The target is a DUF4280 domain-containing protein from Clostridium.

Target sequence: MSSDVSYVARGAKMQCSKGSNKELKINLPASHGAYAQGKALMVETDNVVEANITSFGLCEGEKCCPIILGKWTKCEYDTLINGVPALTTDSELICAKGGRITFVTDGQNE

Starting nanobody sequence: QVQLVESGGGLVQAGGSLRLSCAASGSISSFNSKGWYRQAPGKERELVAAIFSGGSTRYADSVKGRFTISRDNAKNTVYLQMNSLKPEDTAVYYCNFGKKLDDGGYLRIRYYWGKGTPVTVSS

Co-folded model of the target and the binder:
């Protein structure tokens, strides 16, 4: 049995399980220096509100203000960009308000 | 296409040891990562240990110092030596290989999974 994941690039679309905006693009103000399809690759520590992650619209009827308490998980730990694991389309992030943040696209073909 | 077959699971008392084996149907040297995941009932699958093509390893914090991953490229087999087993180690253990793919610059990883081998640690 096999399955495929992709590396995540800047501009990949995210969703939050509790958020109304299912297509929030992950941002990266300054590239880490690795690329796929000319797009900067994202890493485990790209979990910063307002720099990488803004707002999923409404969170259960109220304005989404994500509170991120950890790093991305389920990364590709054999691919290190400046010593930091790269993100994949399996990677997850947990908002303190109970939302699970996941990728809808990989950003490589956009 | 590689097939992965786990063996060595079973019932063991707390404090005991087991050695899991993962036999591959082909060469394992072409895979970038080789390792073990586990899943207990009602829990998500979690990484236990991985060995990478360069020989470096990664372990879950909960198993560091107790579990050791190794490989034998000539036998196309990966091993997990599990010592000082605890009831919390009870789970189905899955062998997992990962291969990095570059398709015209489109970067992906293909993961291959075994069917799993159950491990039960009784108190």
């Amino acid at each position: 049995m096999s399955s495929d994941v992709s590396y995540v690039a800047r501009g990949a679309k995210m969703q939050c399980s509790k958020g109304s905006n299912k297509e929030l693009k992950i941002n990266l103000p300054a590239s880490h220096g690795a690329y796929a399809q000319g797009k900067a690759l994202m890493v485990e520590t790209d979990n910063v509100v307002e720099a990488n992650i803004t707002s999923f619209g409404l969170c259960e009827g109220e304005k989404c203000c994500p509170i991120i308490l950890g790093k991305w998980t389920k990364c590709e730990y054999d691919t290190l960009i400046n010593g930091v694991p790269a993100l994949t389309t399996d990677s997850e992030l947990i908002c303190a308000k109970g939302g699970r943040i996941t990728f809808v696209t990989d950003g490589q073909n956009e | 296409q590689v097939q992965l077959v786990e063996s060595g699971g079973g019932l063991v008392q707390a404090g005991g040891s087991l050695r899991l084996s993962c036999a591959a149907s082909g060469s394992i040297s072409s895979f970038n990562s080789k390792g073990w995941y586990r899943q207990a009932p009602g829990k998500e699958r979690e990484l236990v240990a991985a060995i990478f093509s360069g020989g470096s390893t990664r372990y879950a914090d909960s198993v560091k110092g107790r579990f050791t991953i190794s490989r034998d490229n000539a036998k196309n087999t990966v091993y997990l030596q599990m010592n000082s087993l605890k009831p919390e180690d009870t789970a189905v253990y899955y062998c997992n290989f990962g291969k990095k793919l570059d398709d015209g610059g489109y970067l992906r990883i293909r993961y291959y999974w075994g069917k799993g081998t159950p491990v039960t640690v009784s108190s």

The structures and binding outcomes described here all come from prediction, not measurement.

Trial 1 sets G105R/Y112N against the parent, our starting nanobody: the variant is predicted to bind far more weakly. In the parent's CDR3, Gly105 grazes target Ala36, Gln37 and Gln108, while Tyr112 rests on target Ser2. The variant cannot be placed reliably, so its contacts are unknown. Arginine may crowd the space beside the glycine, or asparagine may be a poor substitute for the ring.

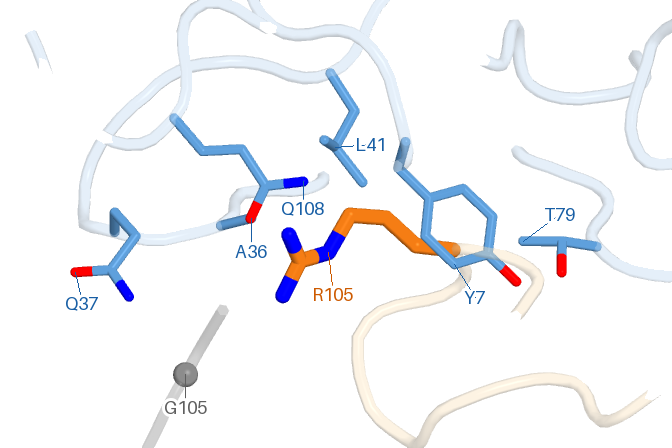
G105R near target Ala36, Gln37 and Gln108, overlaid on the parent's pose, with the old side chain gray, the new one orange and target residues blue. Each close-up shows one of several predicted models, with close polar atoms joined by dashes; the text counts only contacts that most of the models share.

In trial 2, K34I/Y111R is predicted to leave binding about unchanged, and the parent stays. Binder position 34, in CDR1, makes no lasting target contact either way. Tyr111 lies against target Val5 and hydrogen-bonds to Glu76. Arginine exchanges these for a salt bridge to Glu76 while keeping the main-chain bond to target Ser3, which looks like an even trade.

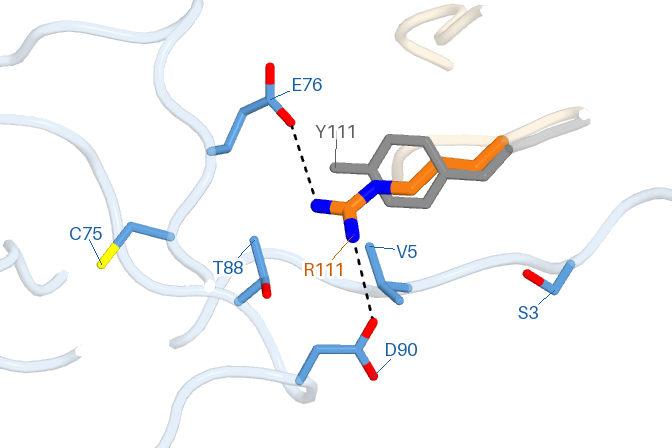
Y111R beside target Ser3, Val5 and Glu76.

If Y106G/R108T is made, as in trial 3, the nanobody is expected to bind far worse. The parent's Tyr106 hydrogen-bonds to target Ser6 and Asp106 and packs against Asp106, Gln108 and Asn109. Its Arg108 pairs with target Asp4 and leans on Ser6. No dependable complex emerges for the variant, plausibly because CDR3 loses a ring and a charge at once.

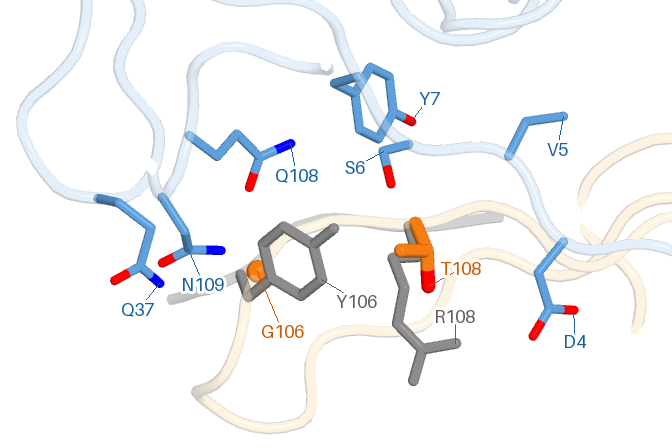
Y106G/R108T with target Asp4, Ser6, Gln108 and Asn109.

Trial 4 compares K100M/R110T with the parent: predicted binding is much weaker. Binder Lys100 forms a salt bridge with target Asp78 and hydrogen-bonds to its backbone and to Thr79, while binder Arg110 pairs with target Asp4. Neither replacement is charged, so neither could preserve its salt bridge. That is a likely cause, although the variant's placement is too uncertain to inspect.

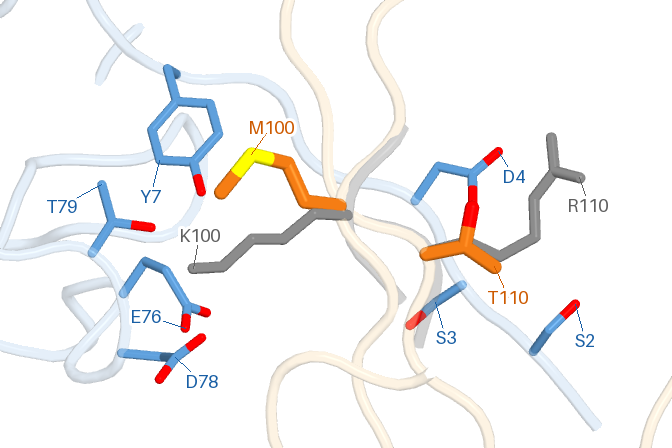
K100M/R110T with target Asp4, Asp78 and Thr79.

Against the parent, Y106T in trial 5 is predicted to make a poorer binder. Threonine finds hydrogen bonds to target Gln37 and Asn109, and framework Leu47 gains contact with target Tyr77. However, the tyrosine's packing and its bonds to target Ser6 and Asp106 are gone. A small hydroxyl side chain apparently cannot replace the ring's reach and surface.

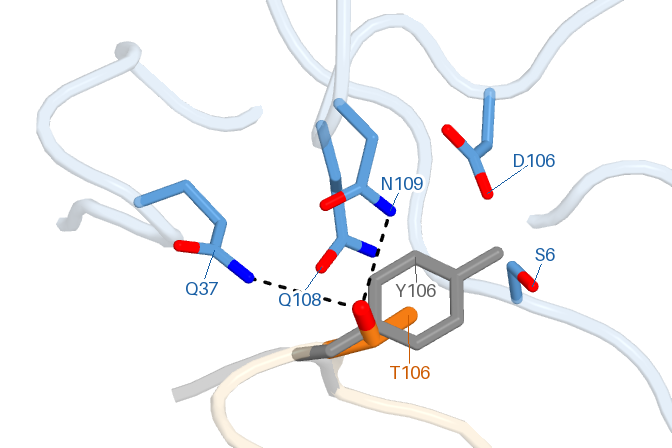
Y106T among target Ser6, Gln37, Asp106 and Asn109.

With Y111H, in trial 6, the nanobody is expected to bind better, and this variant becomes the parent. Histidine keeps the main-chain bond to target Ser3 but gives up the tyrosine's contacts with Val5 and Glu76. Nearby, framework Trp113 gains a hydrogen bond to target Ser3. The smaller ring may let this stretch settle more comfortably, though the contacts alone do not explain the gain.

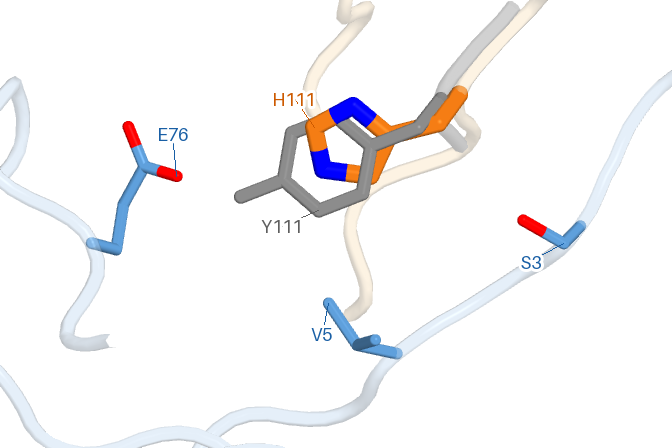
Y111H beside target Ser3, Val5 and Glu76.

Trial 7 puts I109R against the new parent: the variant is predicted to bind more weakly. Binder Ile109 sits against target Val5, Tyr7 and Glu76. Arginine retains the backbone bond to Val5 and adds salt bridges to Glu76 and Asp78, but loses the packing on Val5 and Tyr7. Binder Lys100 also loses its bridge to Asp78. The new charge seems to cost hydrophobic contact while competing for an acid that already has a partner.

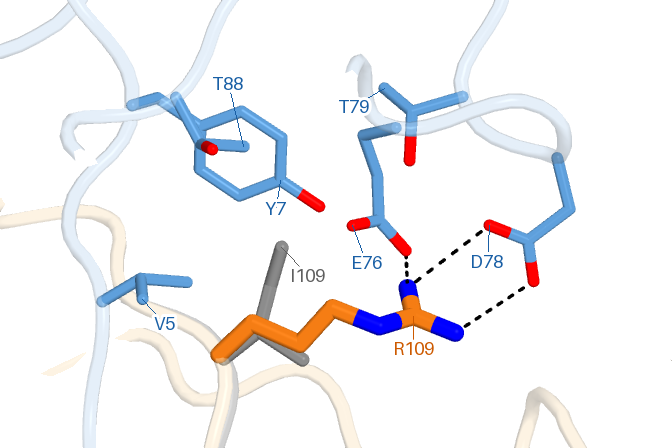
I109R among target Val5, Tyr7, Glu76 and Asp78.

In trial 8, N32D/R108K is predicted to give a better binder than the parent, and both mutations carry forward. Binder residue 32 only brushes target Asp78, before and after. Lys108 preserves the arginine's salt bridge to target Asp4, with its packing shifted from Ser6 to Asp4 itself. A snugger fit to that acid could be the benefit, but neither mutation is tested alone.

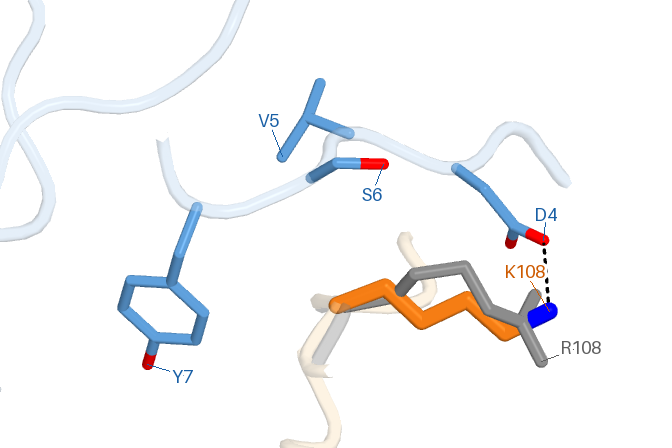
R108K beside target Asp4 and Ser6.

If F52Y/Y112S is made, as in trial 9, binding is expected to be far worse. In the parent, Phe52 of CDR2 touches target Asp78 and Tyr112 covers target Ser2; the variant has no trustworthy binding geometry. As in trial 1, a large drop accompanies replacement of Tyr112 by a small polar residue. This suggests the ring matters, though the partner mutation could be responsible each time.

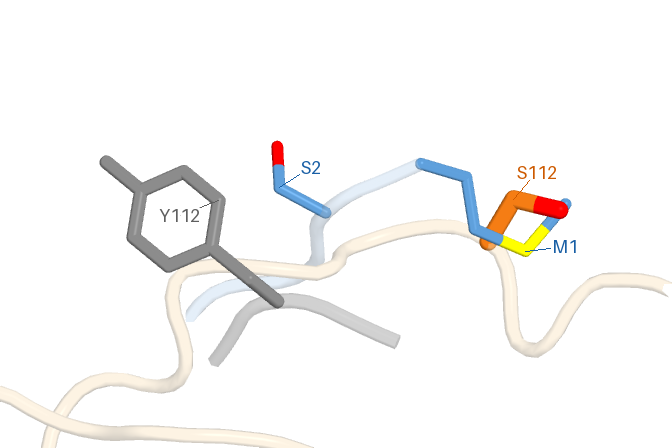
Y112S near target Met1 and Ser2, overlaid on the parent's pose.

Trial 10 is S53G/H111R versus the parent: the variant is modelled as the weaker binder. Binder position 53 has no persistent target contact with either residue. Arg111 keeps the backbone bond to target Ser3 and again pairs with Glu76, but binder Trp113 loses its bond to Ser3. Reaching Glu76 from here seems to offer little, although added flexibility from Gly53 might also contribute.

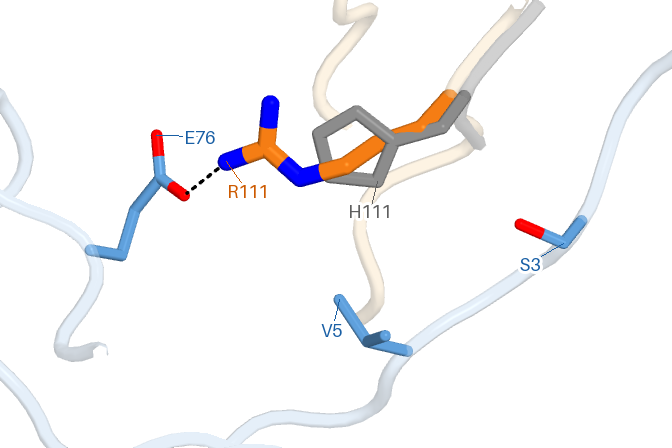
H111R beside target Ser3, Val5 and Glu76.

Against the parent, R58W/H111Y in trial 11 is predicted to weaken binding. Binder Trp58 lies on target Tyr77 as the arginine does, and framework Leu47 joins it. Tyr111 recovers its contacts with target Val5 and Glu76. These added contacts do not account for the decline, but it agrees with the preference for histidine in trial 6. The tryptophan's own effect is unresolved.

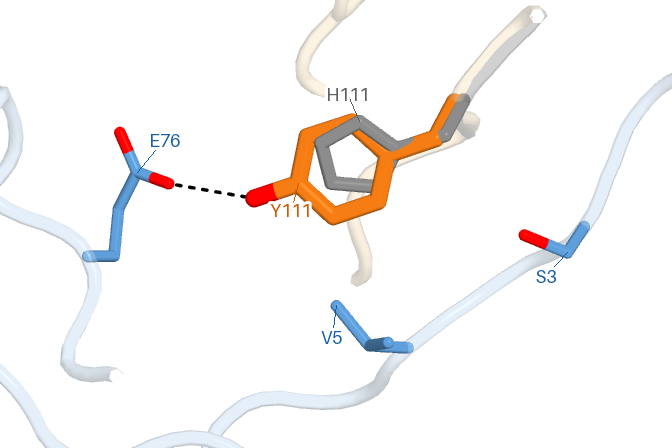
H111Y beside target Ser3, Val5 and Glu76.

With S56R/R58Y, in trial 12, the nanobody is expected to bind better, and the pair joins the parent. Where Ser56 of CDR2 has no stable contact, Arg56 forms a salt bridge with target Asp78, hydrogen-bonds to the Tyr77 backbone and reaches Leu80. Binder Tyr58 takes over the packing on Tyr77, now joined by Leu47 and Phe52.

There are apparent costs: binder Asp32 sits close to the like-charged target Asp78, and binder Gly105 loses a backbone bond to target Gln37. The fuller grip on the Tyr77 loop probably outweighs them, though the credit cannot be divided between the mutations.

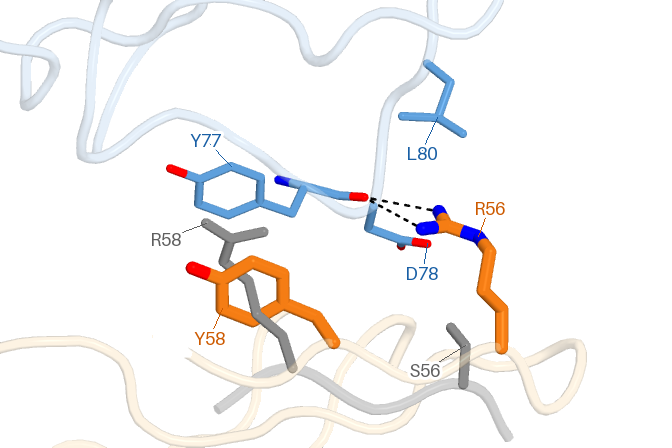
S56R/R58Y with target Tyr77, Asp78 and Leu80.

Trial 13 compares F52A/I109P with this parent: predicted binding is far weaker, with no reliable docking arrangement. Alanine removes the binder ring that contacts target Tyr77 and Asp78. Ile109 pairs its backbone with target Val5, and proline, lacking an amide hydrogen, is ill suited to such strand pairing. Either change could be enough.

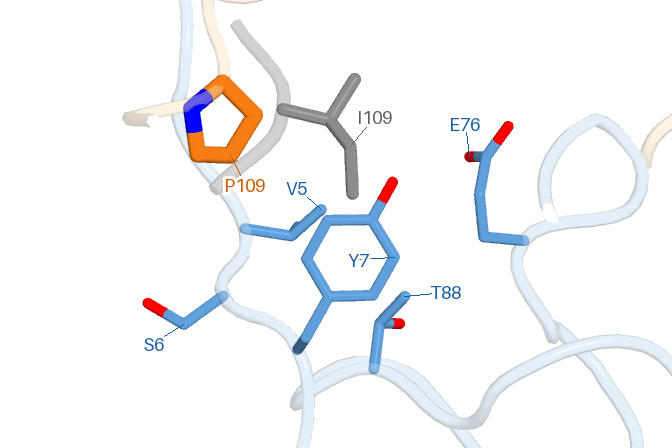
I109P near target Val5, Tyr7 and Glu76, overlaid on the parent's pose.

In trial 14, R110L is predicted to leave a poorer binder than the parent. Leucine still touches target Asp4 but cannot form the arginine's salt bridge, and binder Lys108 stops packing against the same acid. Nonpolar contact alone appears insufficient here.

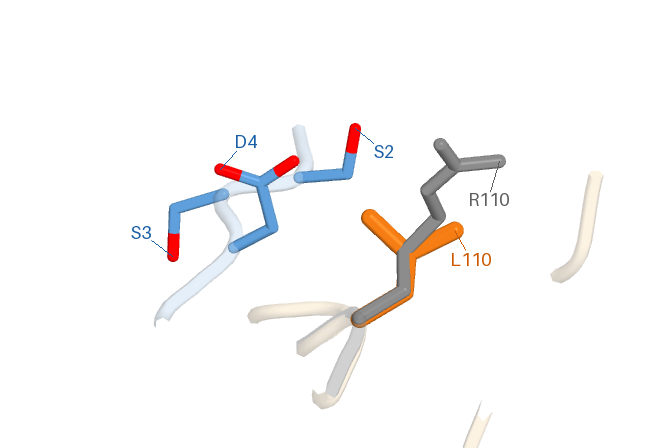
R110L beside target Ser2, Ser3 and Asp4.

If R110Y is made instead, in trial 15, the nanobody is expected to bind worse than the parent. The ring rests on target Asp4, but the salt bridge and the packing by binder Lys108 are again lost. Aromatic bulk does not seem to replace the charge either.

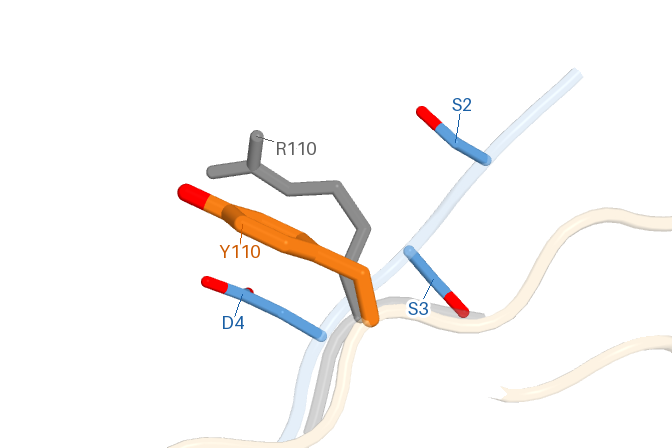
R110Y beside target Ser2, Ser3 and Asp4.

Trial 16 sets R110E against the parent: the variant is predicted to bind far more weakly. Glutamate puts a negative charge beside target Asp4, where arginine makes a salt bridge. Binder Lys108 shifts its packing from Asp4 to target Ser6, against which binder Tyr106 now packs too, and binder Asp32 no longer sits close to target Asp78. With neutral replacements costly and charge reversal costlier, electrostatics is the likely explanation at position 110.

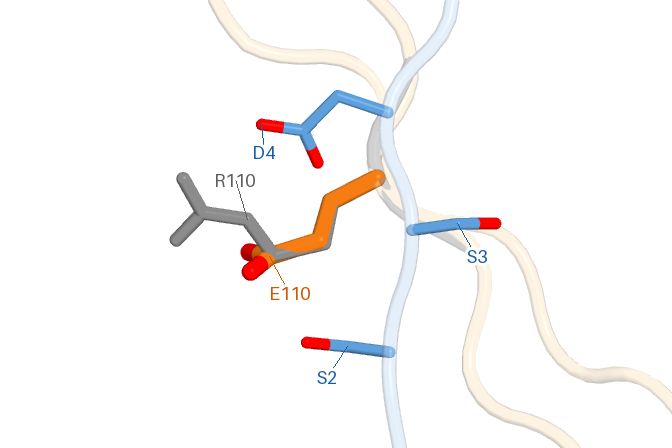
R110E beside target Ser2, Ser3 and Asp4.

The best design is the one from trial 12, carrying N32D/S56R/R58Y/R108K/Y111H. It is predicted to bind far better than the starting nanobody, through a confidently modelled interface.

Final sequence: QVQLVESGGGLVQAGGSLRLSCAASGSISSFDSKGWYRQAPGKERELVAAIFSGGRTYYADSVKGRFTISRDNAKNTVYLQMNSLKPEDTAVYYCNFGKKLDDGGYLKIRHYWGKGTPVTVSS

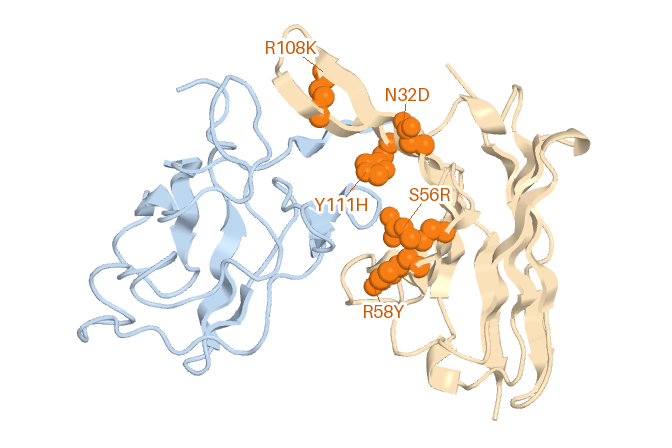
The whole final complex, with the target pale blue, the binder pale orange and side chains that differ from the start as orange spheres.

The predictions favor a binder that pairs its backbone along the target's N-terminal stretch, with Leu107, Ile109, His111 and Trp113 opposite target Tyr7, Val5, Ser3 and Met1. Along this binder segment they prefer tyrosine to threonine at 106, hydrophobic isoleucine to arginine at 109, histidine at 111 and possibly a ring at 112. Target Asp4 is best served by positive charges at binder positions 108 and 110, with the clearest evidence for Arg110.

Around target Tyr77 and Asp78, the favored design combines aromatic Phe52 and Tyr58 with basic Arg56 and Lys100, although these positions change only in double mutants. Framework Glu44 also pairs with target Lys74 and Arg100, but its contribution is untested.

The predictions argue against neutral or, especially, acidic residues at binder position 110, against stripping rings from the interface, and probably against proline in the paired strand. Nor do they reward a salt bridge to target Glu76: no variant that gains one improves on its parent.